User: The target is an HTH tetR-type domain-containing protein.

Target sequence: MAVIPKEEKVKKKKKIIIEALKRLLDKDVYSRITVQQIADEAGFSKGGVLHYFPTKEDIYLELIEEIFTEFVEAHSSILEWELGTEEMAPISALVGAENFIIEKRNIKMLINIILYAFEEEKIMKIISKYIRLHRNHYDNIISELAKSGRTRRNSDLPSRYLSRITQTIVLFIGLLESIDPIDTGEMDYLKIVKFVTSLLRG

Starting nanobody: QVQLVESGGGLVQPRGSLRLSCAASGFTHPIYAMSWYRQAPGKEREMVSTIVVVDGLTNYSDSVKGRFTISRDNAKNTVYLHMNSLKPEDTAVYYCNAGSKGLRPWGQGTQVTVSS

Here is the predicted structure of the unmutated complex.
């Protein structure tokens, strides 16, 4: 039998609890989920959950940090691929689409986090940071494309608004599609990615 | 399980042509880009050509521009490298690479030898 260091055992137990909350958020809003429900879903007693997380908020904070860290890392990992700025635009748009159009669970999670942020300033500050990092990613792509001699065809808007528009499409088009589908089948996210790419290129 | 299988390498005379293929299978997420790299003995692996899957954008290293063409068969999830006007300095092991969410596997490589 392998001896697992205490820190690894704690991380494993915390992960189980965080994933339990994540599963419950598929079906309900954060404000209605209790520590007892999280404990039941994770296979812990309530006291067992509270041993690792003194409050329900502590569990959600760690889940929120995990989600946005993964989002940022998905974009940053592509930088190691030795791709040029022209290649980065469509791939970055596709990464965003995968996170928030293909992975429909992430849409509901984002909405839950936003709802909580309006009630908790601490959460709003965390979300604002990650939304800003996400916008800055598109700002950088637009800036690098401008350096390569590419210019915007729709020059009425400052580049920071193009980044915001891109961000808005990527984060929320799946939400609207889930509420009011344009097509009877799956949304053609590749066509959406192509359109977003054209916005980034100008 | 994710797999990339290269084929089409071989021995060819200078100014000759060769077509490499790379078949991708087992990916559970969209492939973002497929690339060819090469490594000559004693040198670092270098990018040769990339195709961005979503919009078909292609890129080439300066050393192969105008001589090599990358293309993709969407139905078979296969990328090709047409190599024309081959030179002895193109001699290398050619590797296929594909990037997707959380992974960027490499093929085992196919040898291209251009002899005088």
């Amino acid at each position: 039998m392998a001896v697992i260091p205490k820190e690894e055992k704690v991380k494993k137990k915390k992960k189980i609890i965080i994933e339990a909350l994540k599963r419950l958020l598929d079906k309900d809003v954060y404000s209605r989920i209790t520590v007892q429900q999280i404990a039941d879903e994770a296979g812990f007693s309530k006291g067992g959950v509270l041993h690792y997380f003194p409050t329900k908020e502590d569990i959600y904070l760690e889940l929120i940090e995990e989600i946005f860290t993964e989002f940022v890392e998905a974009h940053s990992s592509i930088l190691e691929w030795e791709l040029g700025t022209e290649e980065m635009a469509p791939i970055s748009a596709l990464v965003g689409a995968e996170n928030f159009i293909i992975e429909k669970r992430n849409i509901k999670m984002l909405i839950n986090i936003i709802l909580y942020a309006f009630e908790e300033e601490k959460i709003m500050k965390i979300i604002s940071k990650y939304i800003r990092l996400h916008r800055n990613h598109y700002d950088n792509i637009i800036s690098e494309l401008a350096k390569s001699g590419r210019t915007r065809r729709n020059s009425d808007l400052p580049s920071r608004y193009l980044s915001r528009i891109t961000q808005t499409i990527v984060l929320f088009i799946g939400l609207l599609e889930s509420i009011d589908p344009i097509d009877t089948g799956e949304m053609d996210y590749l066509k959406i990615v192509k359109f977003v790419t054209s916005l980034l290129r100008g | 399980q994710v797999q990339l299988v290269e084929s089409g390498g071989g021995l060819v005379q200078p100014r000759g042509s060769l077509r490499l293929s790379c078949a991708a299978s087992g990916f559970t997420h969209p492939i973002y880009a497929m690339s060819w790299y090469r490594q000559a003995p004693g040198k670092e692996r270098e990018m040769v050509s990339t195709i961005v899957v979503v919009d078909g954008l292609t890129n080439y290293s300066d050393s192969v521009k105008g001589r090599f063409t990358i293309s993709r068969d969407n139905a078979k999830n296969t990328v090709y490298l047409h190599m024309n006007s081959l030179k002895p300095e193109d001699t290398a092991v050619y590797y296929c690479n594909a990037g997707s969410k959380g992974l960027r596997p490499w093929g085992q490589g196919t040898q291209v030898t251009v002899s005088s």

Reply: The structures and binding effects described here, however plausible, are computed rather than measured.

User: What does K101R do to the nanobody, numbering sequentially along each chain?

Reply: It is predicted to improve binding. In CDR3, Lys101 only rests against the target's Glu98, whereas Arg101 forms a salt bridge with it and a hydrogen bond to neighboring Asn99. Arginine's broad guanidinium group probably helps by reaching both partners at once. This variant becomes the template, the best design so far and the basis for further substitutions.

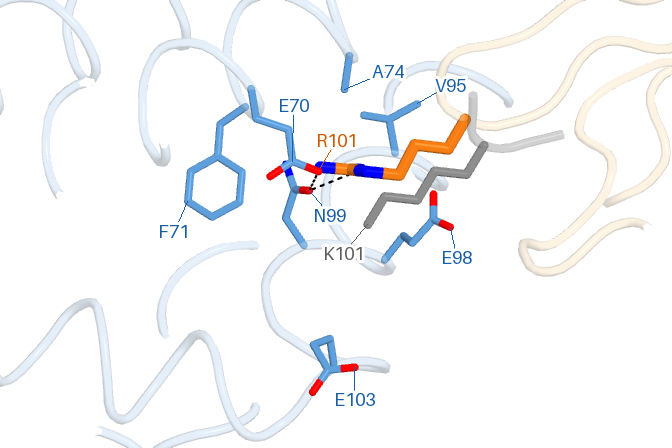
K101R near target Glu98 and Asn99, with the old side chain gray, the new one orange and target residues blue. Here and below, any dashes link polar atoms that lie close in one sampled model; the description keeps to bonds found in a majority of the models.

User: What about Y32F in CDR1?

Reply: Predicted affinity decreases sharply. Tyr32 lies against the target's Trp81, Ile91, Leu94, Val95 and Glu98, and hydrogen-bonds to that glutamate. With phenylalanine, no reliable binding arrangement emerges. Only the hydroxyl is removed, which suggests that its hydrogen bond is needed to anchor the ring on this largely hydrophobic patch. The template keeps Tyr32.

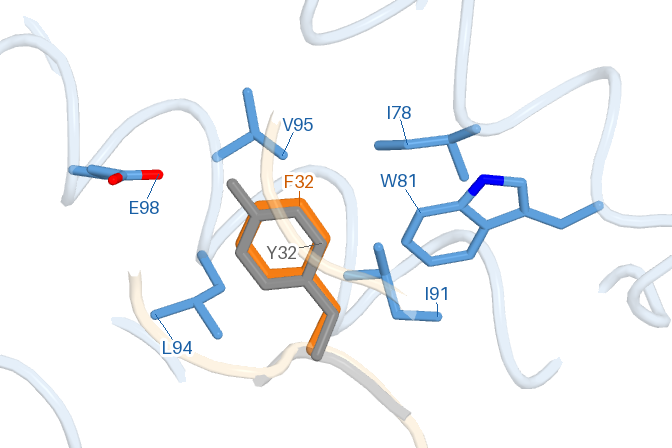
Y32F among target Trp81, Ile91, Leu94, Val95 and Glu98.

User: How does T50I+G99V fare?

Reply: This variant is predicted to bind more weakly, so the template stands. Thr50 in CDR2 only grazes target Leu83, as Gly99 in CDR3 does target Trp81. Ile50 now packs against the target's Glu87 and Val99 against Trp81. Elsewhere, the binder's Val54 gains contact with target Leu190, but its Asn59 stops packing on Glu87. Isoleucine may displace a polar neighbor from that glutamate, though either substitution could be responsible.

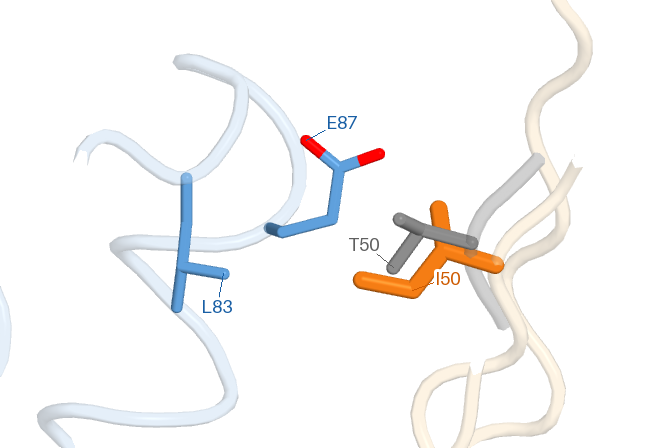
T50I beside target Leu83 and Glu87.

User: And R101L+R104L, both in CDR3?

Reply: The modelled interface deteriorates badly, leaving the nanobody's placement uncertain. Leucine side chains cannot reproduce the polar bonds from Arg101 to target Glu98 and Asn99. Nor can they fully replace Arg104, which lies against target Trp81 and hydrogen-bonds to its backbone. Both losses plausibly matter, and both arginines stay.

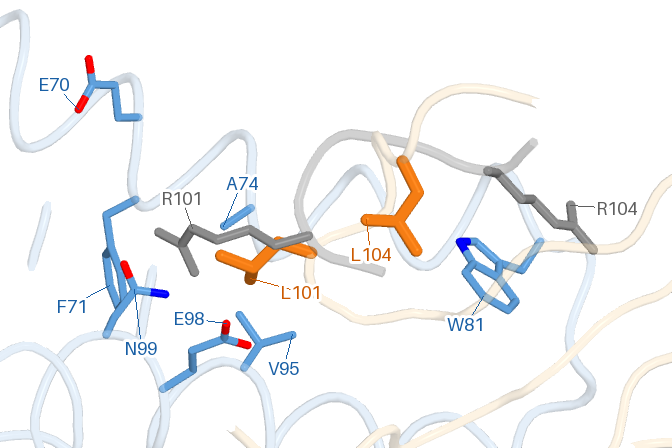
R101L+R104L with target Trp81, Glu98 and Asn99.

User: What happens with H29R+G102F?

Reply: Predicted affinity increases, and both substitutions enter the template. In CDR1, His29 has only a glancing contact with target Glu98, while Arg29 packs against it and forms a salt bridge. In CDR3, Gly102 has no steady partner, while Phe102 covers Glu70, Glu73, Ala74 and Ser77 along a target helix. Charge pairing and extra buried surface may both contribute, but this step cannot separate them.

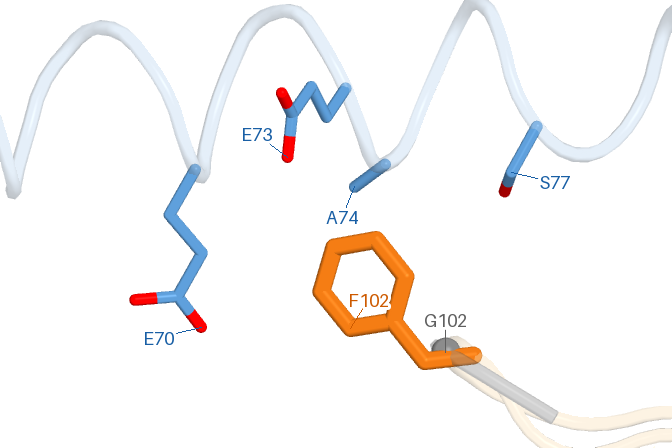
G102F alongside target Glu70, Glu73, Ala74 and Ser77.

User: What does R101S+R104M do?

Reply: It is predicted to impair binding severely, with no dependable model of the complex. The template's Arg101 now forms a salt bridge with target Glu70 while still contacting Glu98 and Asn99, a span that short, neutral serine is unlikely to cover. Methionine offers much of Arg104's length but cannot donate its hydrogen bond to target Trp81. Neither substitution is kept.

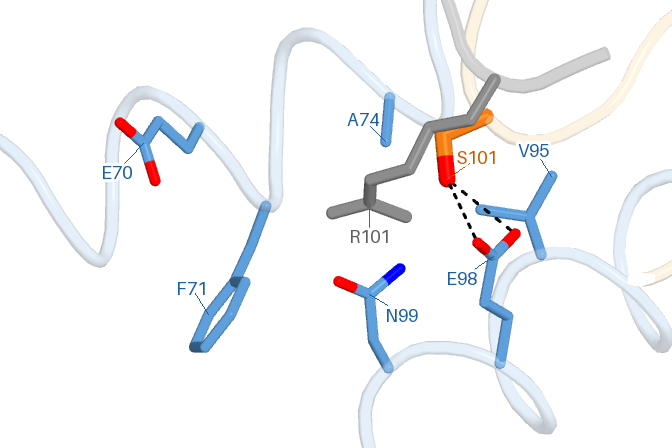
R101S near target Glu70, Glu98 and Asn99.

User: How about R29H+R101K?

Reply: Restoring these two starting residues is predicted to impair binding, so the template is unchanged. His29 hydrogen-bonds to target Glu98 in place of the salt bridge. Lys101 still reaches the target's Glu98 and Asn99 and touches Ala74, but loses the bridge to Glu70. Packing also lapses between binder Tyr32 and Glu98, and between binder Phe102 and target Ser77. Arginine's shape and charge together seem to suit this acidic area better.

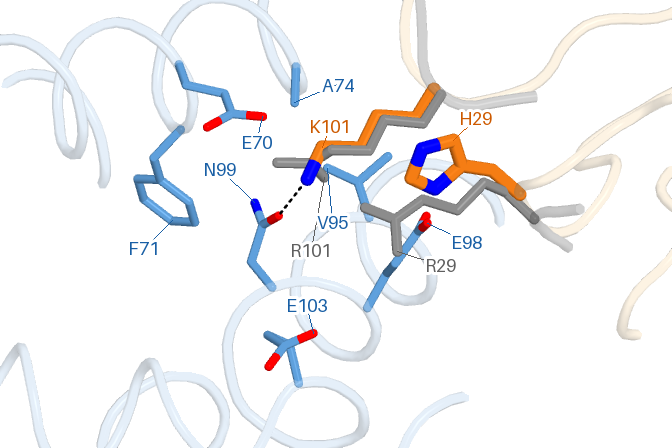
R29H+R101K with target Glu70, Ala74, Glu98 and Asn99.

User: What comes of P30I+N59F?

Reply: The modelled interface improves, making this the template. Pro30 in CDR1 merely brushes target Leu94 and Glu98, whereas Ile30 packs against target Tyr189. In CDR2, Phe59 gives up Asn59's hydrogen bond to target Glu87 but spreads across Glu86, Glu87 and Pro90. Broader nonpolar contact at either site may explain the gain, since even glutamate offers a carbon stem to pack on.

Other contacts shift too. The binder's Ala33, Val53 and Tyr37 engage target Ile91, Leu94 and the Trp81 backbone, respectively, while its Tyr32, Val52 and Val54 release target Ile78, Glu87 and Pro90.

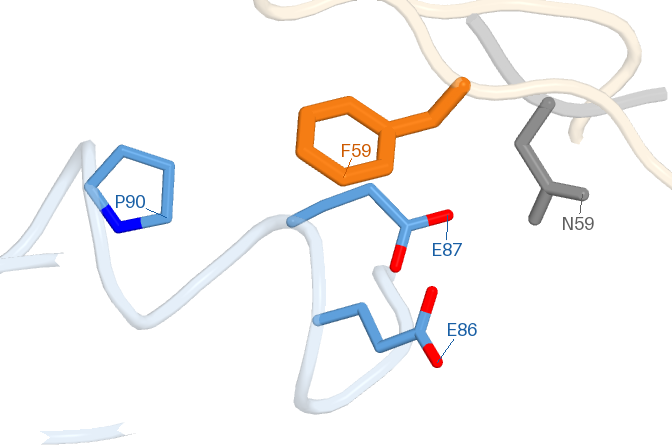
N59F beside target Glu86, Glu87 and Pro90.

User: And F59D+R104L?

Reply: The pair is predicted to bind far more weakly and is set aside. No trustworthy bound structure emerges, so the reasons are inferred. Asp59 would put a negative charge beside the target's Glu86 and Glu87 in place of the ring, and Leu104 would forfeit the hydrogen bond to target Trp81.

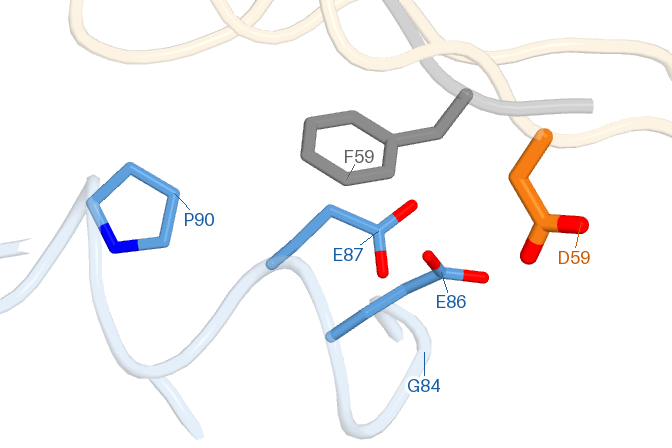
F59D near target Glu86, Glu87 and Pro90.

User: What does R104Y do by itself?

Reply: Predicted affinity decreases steeply, and the nanobody no longer settles convincingly on the target. Tyrosine can pack and donate a hydrogen bond, but its rigid, neutral ring apparently cannot match arginine's fit against target Trp81 and its backbone. This step isolates the importance of Arg104, which stays. Its loss could also account for much of the damage in the earlier pairs that replace it.

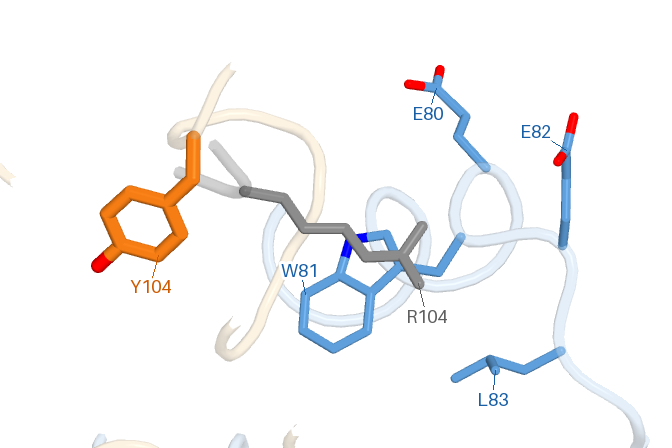
R104Y, overlaid on the template's pose, with target Glu80, Trp81, Glu82 and Leu83.

User: How does V54T+G99M compare?

Reply: Predicted binding is essentially unchanged, and the template is retained. Val54 in CDR2 touches the target's Leu94, Val193 and Lys194, while the more polar Thr54 keeps only Lys194. Met99 reaches target Trp81, Leu83 and Ile91, but the binder's Tyr37 loses its hydrogen bond to Trp81 and its Val52 loses contact with Ile91. The gains and losses may simply cancel.

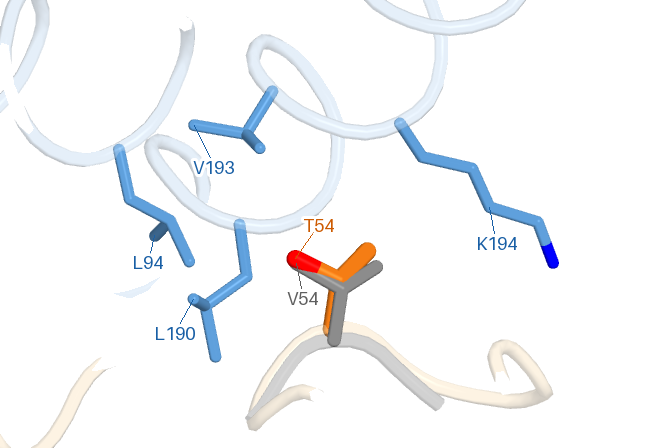
V54T among target Leu94, Leu190, Val193 and Lys194.

User: What about Y32N+G99W?

Reply: The modelled interface deteriorates greatly, with no credible bound position, and neither substitution is adopted. Asparagine is probably too small and polar to replace Tyr32 against target Ile91, Leu94 and Val95. Tryptophan does not compensate, and it may crowd the space beside target Trp81.

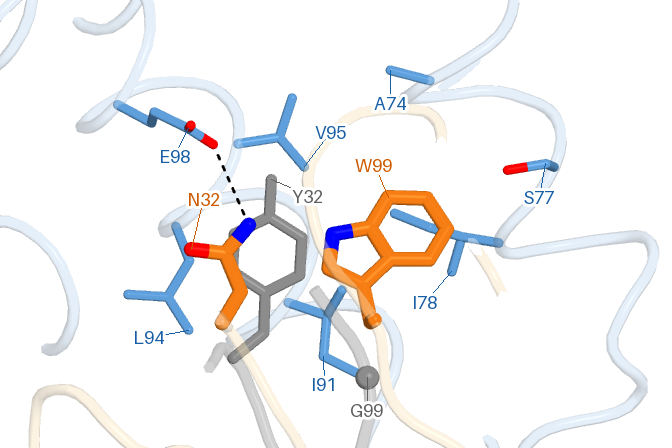
Y32N+G99W with target Ile91, Leu94, Val95 and Glu98.

User: What is the effect of F59N+G99K?

Reply: It is predicted to bind much more weakly, so the template holds. Asn59 recovers its hydrogen bond to target Glu87 but lacks the ring's reach to Glu86 and Pro90, while Lys99 leans on target Trp81. The binder's Val52, Asp55 and Leu57 gain contacts, but its Ala33, Tyr37 and Val53 lose those acquired with P30I+N59F. Besides the missing ring, an unpaired charge in hydrophobic surroundings may be costly.

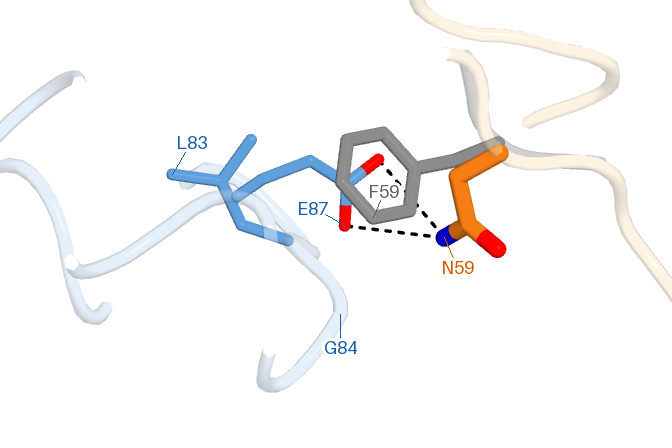
F59N, with the old binder overlaid on the new pose, near target Leu83, Gly84 and Glu87.

User: And V52N+S100T?

Reply: These are predicted to impair binding heavily, leaving the complex poorly defined, and both are dropped. Val52 in CDR2 sits on the target's Pro90 and Ile91, a nonpolar surface likely to suit an amide poorly. Ser100 in CDR3 hardly meets target Trp81, though a branched threonine could still disturb the loop.

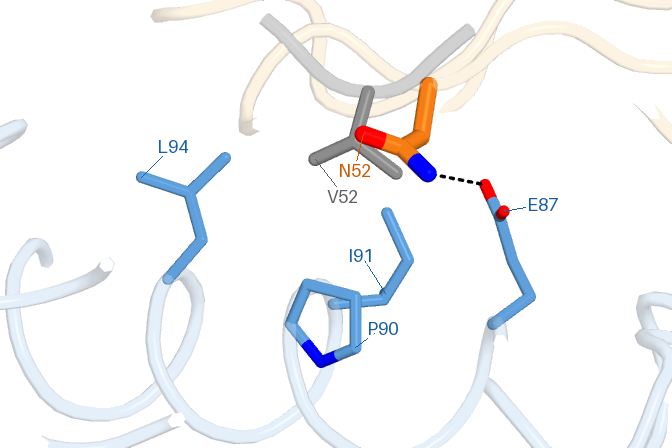
V52N near target Pro90 and Ile91.

User: How does T50L+R104W turn out?

Reply: Predicted affinity decreases by a wide margin, and the binding geometry is unresolved. Leu50 puts a larger, nonpolar group where Thr50 meets target Glu87. Trp104 replaces the arginine at target Trp81 with an aromatic ring, which, judging by R104Y, could be enough to explain the result. The template stays as it is.

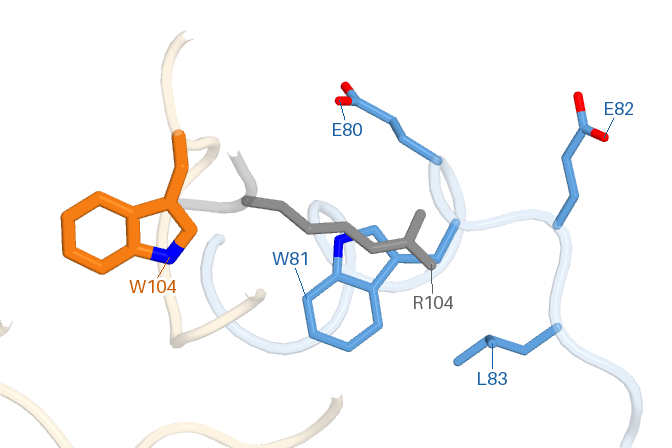
R104W beside target Glu80, Trp81, Glu82 and Leu83.

User: What does V52I+S100R do?

Reply: The variant is predicted to bind more weakly and is not carried forward. Ile52 touches target Pro90 and Ile91 just as valine does. Arg100 gains a salt bridge to target Glu98, but Arg101 loses its own, suggesting that the two compete. The binder's Val53 and Val54 also lose contact with target Leu94 and Lys194, respectively. New contacts appear with target Glu103, Leu190 and Ser77, so the contacts alone do not fully explain the decline.

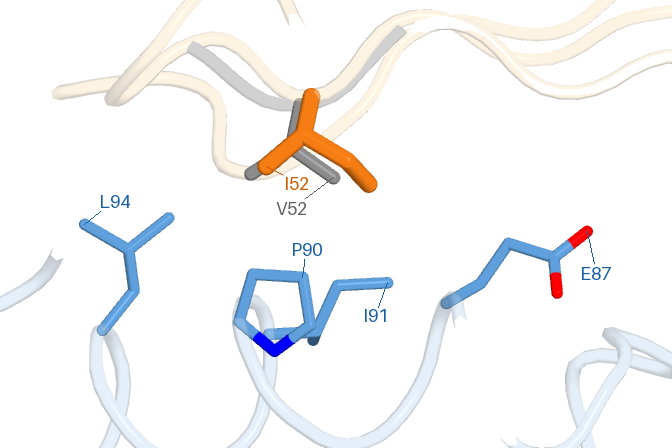
V52I with target Glu87, Pro90, Ile91 and Leu94.

User: Which design is best overall?

Reply: The template carrying H29R+P30I+N59F+K101R+G102F, which is predicted to bind far more tightly than the starting nanobody and has a confidently modelled interface.

Its sequence: QVQLVESGGGLVQPRGSLRLSCAASGFTRIIYAMSWYRQAPGKEREMVSTIVVVDGLTFYSDSVKGRFTISRDNAKNTVYLHMNSLKPEDTAVYYCNAGSRFLRPWGQGTQVTVSS

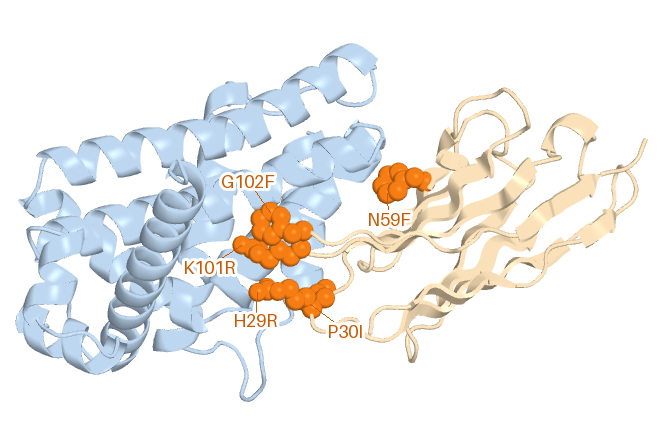
The whole complex, with the target pale blue, the binder pale orange and side chains that differ from the start as orange spheres.

User: What does this target want from a binder?

Reply: The predictions favor hydrophobic packing bordered by well-placed arginines. The clearest evidence, from single substitutions, supports three binder residues: Tyr32, with its ring on the target's hydrophobic patch and its hydroxyl at Glu98; Arg104, against target Trp81 and its backbone; and Arg101, among target Glu70, Glu98 and Asn99.

Paired substitutions also favor Arg29 at target Glu98, Ile30 at target Tyr189, and phenylalanines at binder positions 59 and 102 lying along target helices. A nonpolar Val52 appears to suit target Pro90 and Ile91.

The predictions argue against removing the binder's Tyr32 hydroxyl or replacing its Arg104. Less certainly, they disfavor small polar or acidic residues at binder positions 52 and 59, larger nonpolar ones at 50, and a competing arginine at 100. No variant that enlarges the binder's Gly99 improves predicted binding, so added contacts seem worthwhile only when they outweigh those they displace.